# A helical minibinder against a YfiT family transferase

A loop valine, set between a proline and a serine, was the landmark of this site on the YfiT family bacillithiol transferase from Alicyclobacillus. A 77-residue minibinder gathered hydrophobic side chains around it and laid its third helix against the target's N-terminal stretch. All structures and binding outcomes here were computational predictions, and none was measured in an assay.

Target: MDKLRYPIGKVYEIQDKVTPEQKERWIGDIAASPSKLRQAINGLSPEQLDTPYRPDGWTVRQVVHHLAEGQMVAYTRFKFALTENNPVVAIQQEDLWAGLPDYQDVPIEDALALFQLIQGRLVTLLQGLKPEDFQRAYVHPVSGTWTLENAVGLIAWHGRHHTAQITSLRERMGW

Starting binder: MRKYTLEELIEKAKEIIELAKDYYSPKVYEVEGLFSAAHVLRGLIPYVEDEEEIKKLKEYIEELKEKAYELEDKLSQ

Each trial made one or more swaps in the incumbent, the best binder so far, and was judged against it.

## Trial 1: D73R

Binder Asp73, in helix 3, hydrogen-bonded to the backbone of target Met1 and Asp2, close to the latter's negative charge. It was changed to arginine, and what followed for predicted binding was severe impairment. No reliable pose emerged, so the contacts could not explain why an apparently complementary charge fared poorly.

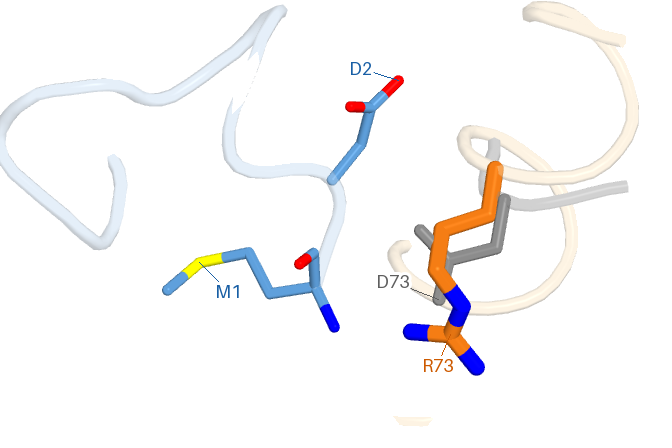
D73R overlaid on the earlier pose near target Met1 and Asp2, with the old side chain gray, the new one orange and target residues blue. Dashes in these pictures mark polar contacts in a single prediction; the text goes by what most predictions agree on, which may be fewer bonds.

## Trial 2: E72S

Binder Glu72 formed a salt bridge with target Arg5 and a hydrogen bond with Tyr6. Given serine there, the binder was predicted to bind far better, and became the incumbent. Ser72 lost the bridge but kept the hydrogen bond and packing against both residues. Elsewhere, binder Tyr24 gained a hydrogen bond to target His140, and binder Ser25 and Val28 engaged target Asp95. A small, neutral side chain may have let the binder settle more favorably.

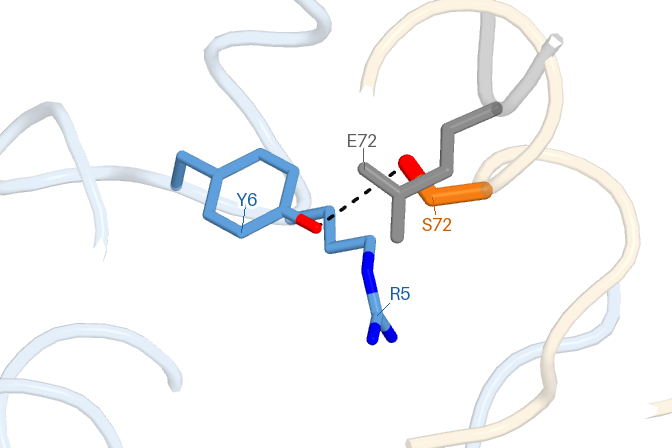
E72S beside target Arg5 and Tyr6.

## Trial 3: K65R

Binder Lys65, in helix 3, was salt-bridged to target Glu13. With arginine, predicted binding moved in no clear direction, and the incumbent stayed. Arg65 kept the bridge and added a hydrogen bond to the backbone of target Val11, suggesting that either positive side chain would serve.

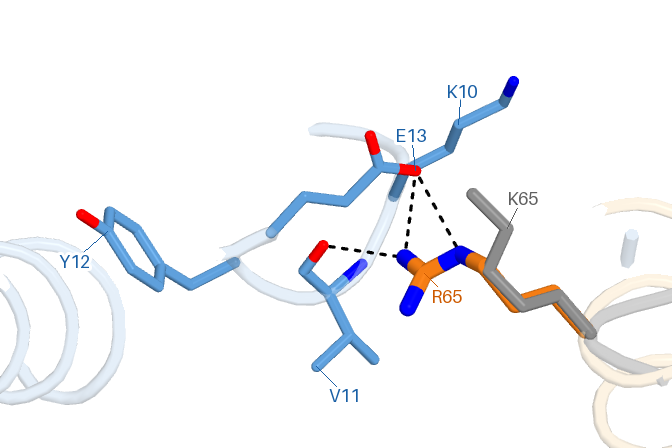
K65R beside target residues Lys10 to Glu13.

## Trial 4: V28S/K65R

The same swap of Lys65, the partner of target Glu13, was joined by serine at Val28, which packed against target Asp95 from helix 2. The predicted result was a large impairment. Ser28 only grazed Asp95, and Arg65 lacked its salt bridge. Since K65R alone had been neutral, the lost valine packing was the likelier cause.

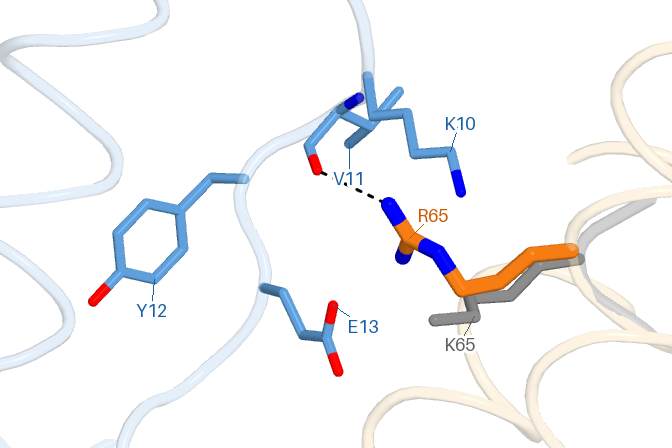
K65R in the double variant, beside target residues Lys10 to Glu13.

## Trial 5: K65L/L75T

Binder Lys65 paired with target Glu13, while Leu75, in the tail, packed on target Arg5 and bonded through its backbone to Arg54. With leucine and threonine respectively, the binder was expected to bind far worse. Both new residues made only glancing contact, and the tail lost its backbone bond to target Trp58. Either swap could have been responsible.

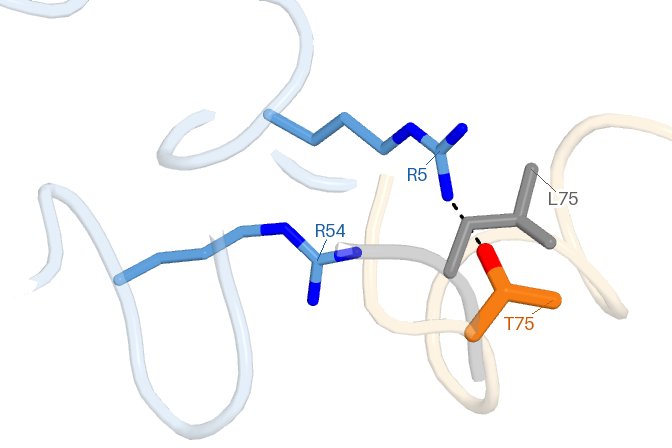
L75T beside target Arg5 and Arg54.

## Trial 6: S25P/R42A/Y69W/S76A

These swaps replaced binder Ser25, Arg42, Tyr69 and Ser76, whose partners included target Asp95, Asp16, Val11 and Trp58 respectively. Predicted binding fell steeply. Without a dependable pose, the cost could not be divided among them.

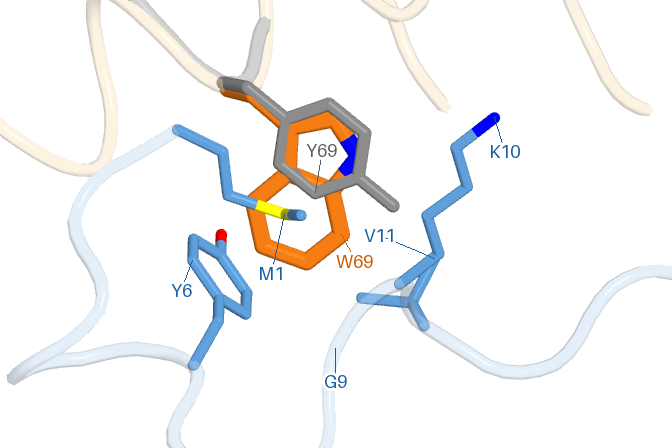
Y69W overlaid on the earlier pose near target Met1, Tyr6, Lys10 and Val11.

## Trial 7: V28N/G43Q/Y47E/K74E

Binder Val28 rested on target Asp95 and Gly43 brushed target Ile14, while Tyr47 and Lys74 had no steady partners. Changing all four greatly impaired modelled binding. Asn28 hydrogen-bonded to target Arg5 and Asp95, and Gln43 to the Thr145 backbone, but binder Tyr23 and Tyr24 lost their bonds to target Gln93 and His140. The new polar contacts apparently did not repay that disturbance.

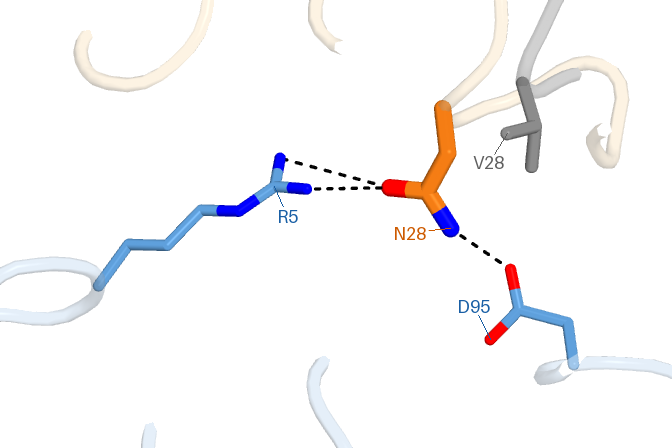
V28N beside target Arg5 and Asp95.

## Trial 8: D73L

In the incumbent, binder Asp73 bonded through its backbone to target Arg54. Given leucine, the binder was predicted to bind far worse. No trustworthy pose was found, leaving the reason open.

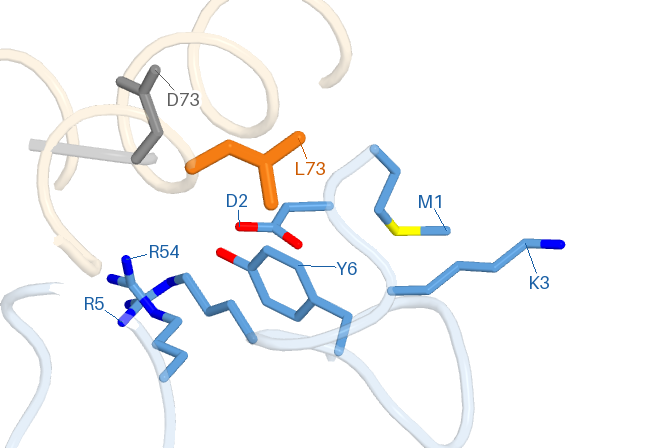
D73L overlaid on the earlier pose near target Asp2, Arg5 and Arg54.

## Trial 9: I16V/S72D

Binder Ile16, in helix 1, skimmed target Val142, and Ser72 touched target Arg5 and Tyr6. With valine and aspartate, predicted binding moved plainly downward. Val16 packed on Val142 and Asp72 restored the Arg5 salt bridge, but the binder lost backbone bonds to target Arg54 and Trp58. As with Glu72, an acid here may have hindered the tail's seating, though I16V was not tested separately.

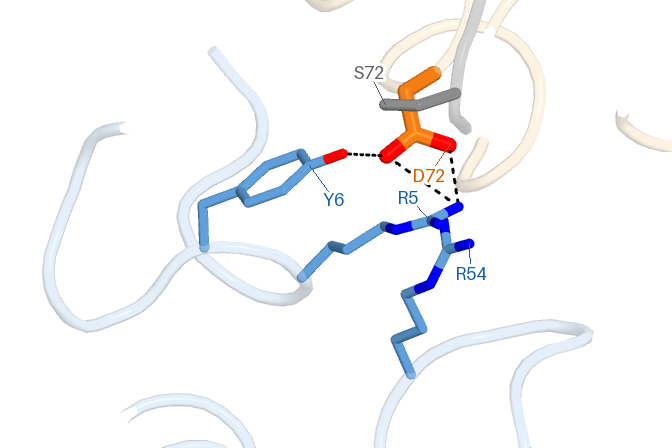
S72D beside target Arg5, Tyr6 and Arg54.

## Trial 10: I16M/Y24M/S36I/H39F

Binder Ile16, Tyr24 and Ser36 lay around target Val142, and His39 packed on target Ile14 and Trp146 while bonding to the Ser143 backbone. The four swaps brought severe predicted impairment. No credible pose remained; crowding and the loss of hydrogen-bonding groups were both plausible causes.

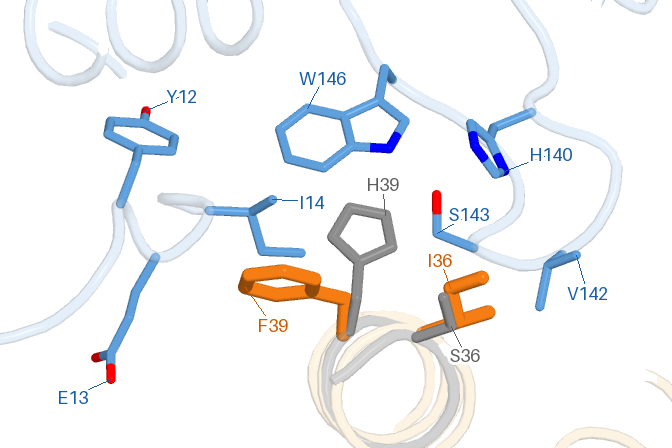
H39F and S36I overlaid on the earlier pose near target Ile14, Val142, Ser143 and Trp146.

## Trial 11: G43N

Binder Gly43, in helix 2, lay at the edge of contact with target Ile14. With asparagine, the binder was expected to bind far worse. Asn43 reached the backbone of target Thr145, but binder His39 lost its bond to target Ser143, and Asp73 its bond to target Arg54. In this setting, the new bond seemingly came at the expense of existing ones.

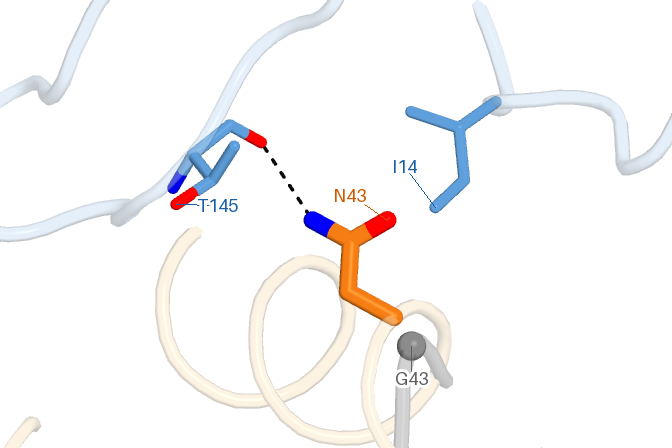
G43N beside target Ile14 and Thr145.

## Trial 12: K65E

This swap reversed the charge of binder Lys65, the partner of target Glu13. Predicted binding dropped sharply, and no reliable pose was obtained. Repulsion was the natural inference, especially with binder Glu62 already near Glu13.

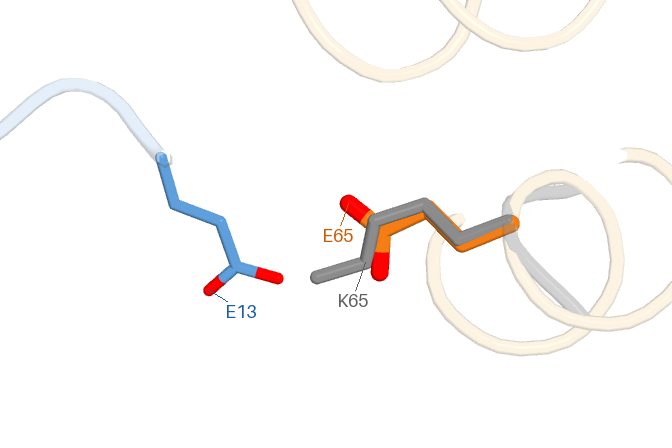
K65E overlaid on the earlier pose near target Glu13.

## Trial 13: I16Y/S76D

Binder Ile16 lightly touched target Val142, and Ser76 packed on target Trp58, backbone bonded to backbone. They became tyrosine and aspartate, and a large predicted impairment followed. With no convincing pose, neither the added bulk nor the added charge could be singled out.

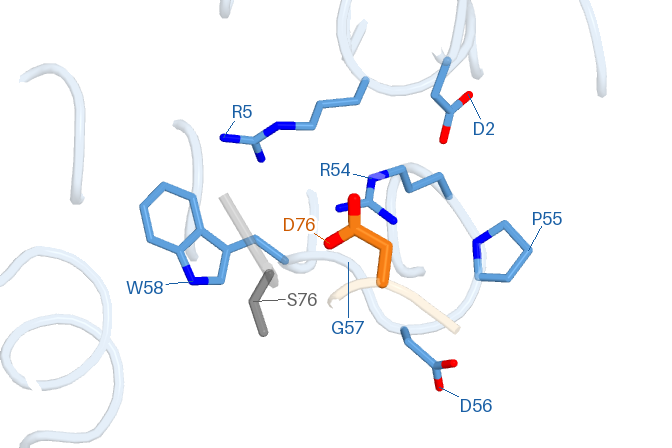
S76D overlaid on the earlier pose near target Arg54, Asp56 and Trp58.

## Trial 14: S36G/S76P

Binder Ser36, in helix 2, packed on target Val142 and Ser143, and Ser76 lay against target Trp58. Given glycine and proline, the binder was predicted to bind plainly better, and became the incumbent. Gly36 made little contact, while binder Ile16 and Ala20 now packed on Val142. Pro76 kept the Trp58 backbone bond and also packed on target Gly57. Glycine may have made room and proline may have stiffened the tail, but their contributions were not separated.

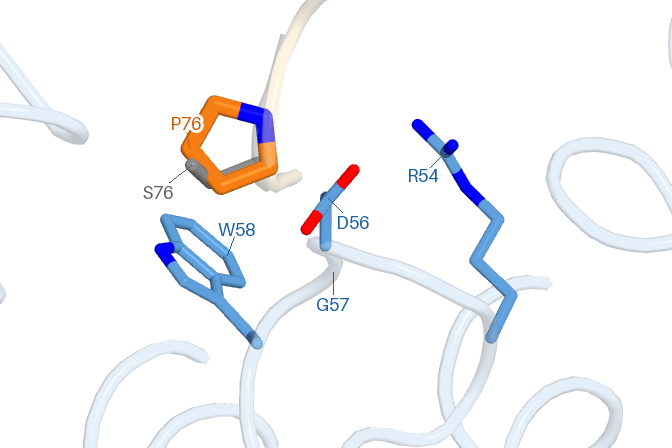
S76P beside target Arg54, Asp56, Gly57 and Trp58.

## Trial 15: Y24V/S25R

In the loop after helix 1, binder Tyr24 packed on target Ile91 and Val142 and bonded to His140, while Ser25 bonded to target Gln93 and Asp95. With valine and arginine, predicted binding went steeply downward. No dependable pose emerged. Valine could not have supplied tyrosine's reach or hydroxyl, though arginine's bulk might also have mattered.

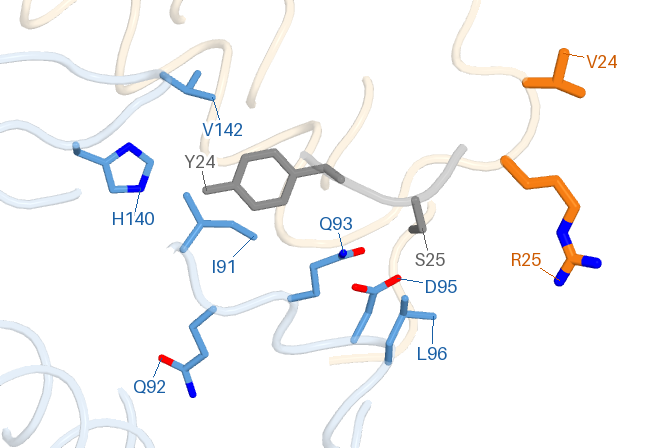
Y24V and S25R overlaid on the earlier pose near target Ile91, Asp95, His140 and Val142.

## Trial 16: G43N/K65R/D73L/Q77M

Binder Gly43 had no steady partner, Lys65 paired with target Glu13, Asp73 sat near the like-charged target Asp2, and Gln77 packed on target Trp58 and Glu94. The four swaps brought a plain predicted enhancement and were carried forward. Asn43 bonded to the backbone of target Thr145, Arg65 kept the salt bridge, Leu73 packed on target Asp2 and Arg5, and Met77 extended its packing to target Asp95.

G43N and D73L had each fared badly alone in the previous incumbent, so their effects appeared to depend on context. S36G/S76P or the accompanying swaps may have accommodated them, and no single swap could take the credit.

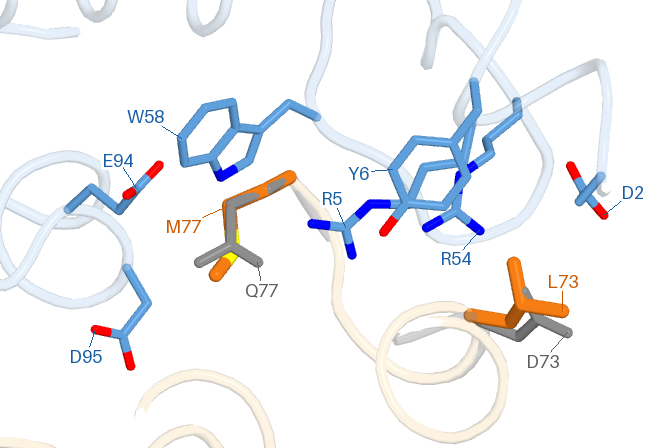
Q77M and D73L beside target Asp2, Arg5, Trp58, Glu94 and Asp95.

## Trial 17: K27H/G33V/H39F/M77D

Binder Lys27 and Gly33 grazed target Asp95 and Val142 respectively, His39 bonded to target Ser143, and Met77 packed on target Trp58, Glu94 and Asp95. With all four replaced, the binder was expected to bind far worse. No reliable pose remained, though phenylalanine could not have kept the histidine's bond, and Asp77 might have been repelled by the target's acids.

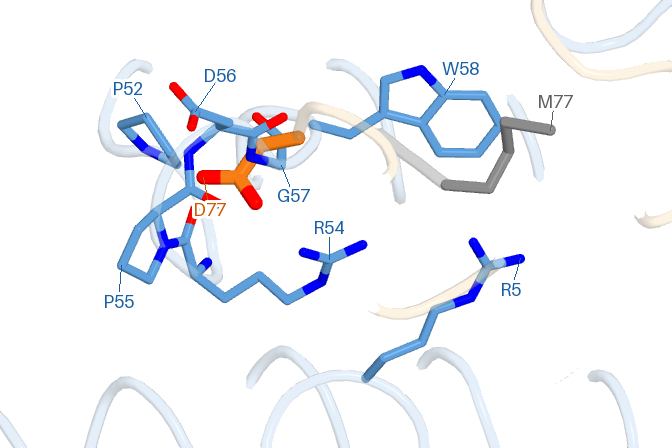
M77D overlaid on the earlier pose near target Arg5, Asp56 and Trp58.

## What the target wanted from a binder

The best design came from trial 16 and carried S36G/G43N/K65R/E72S/D73L/S76P/Q77M. It had a confidently modelled interface and was predicted to bind far better than the starting binder.

Final binder: MRKYTLEELIEKAKEIIELAKDYYSPKVYEVEGLFGAAHVLRNLIPYVEDEEEIKKLKEYIEELREKAYELSLKLPM

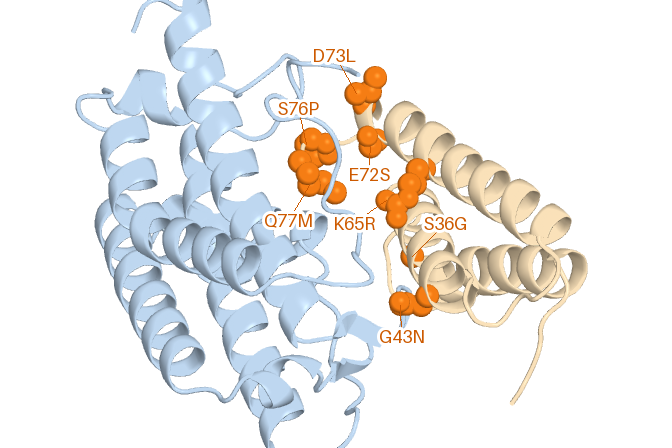
The final complex, with the target pale blue, the binder pale orange and side chains that differ from the start as orange spheres.

The predictions favored enclosing target Val142 with binder Ile16, Ala20, Tyr23 and Tyr24, with a small residue at position 36. Binder Tyr24, His39 and Tyr69 combined ring packing with hydrogen bonds to target His140, Ser143 and Val11 respectively, although none was swapped alone. Target Asp95 was best met by binder Ser25 and Val28, and target Glu13 by a positive side chain at position 65.

Toward the binder's C-terminus, the predictions favored a small, neutral hydroxyl at position 72 and nonpolar residues at 75 to 77, with backbone bonds to target Arg54 and Trp58. They disfavored acids at binder positions 65 and 72, arginine at 73 and polar replacements for Val28, and supported Asn43 and Leu73 only in combination with other swaps. An added salt bridge or hydrogen bond was no guarantee of better predicted binding when established contacts gave way.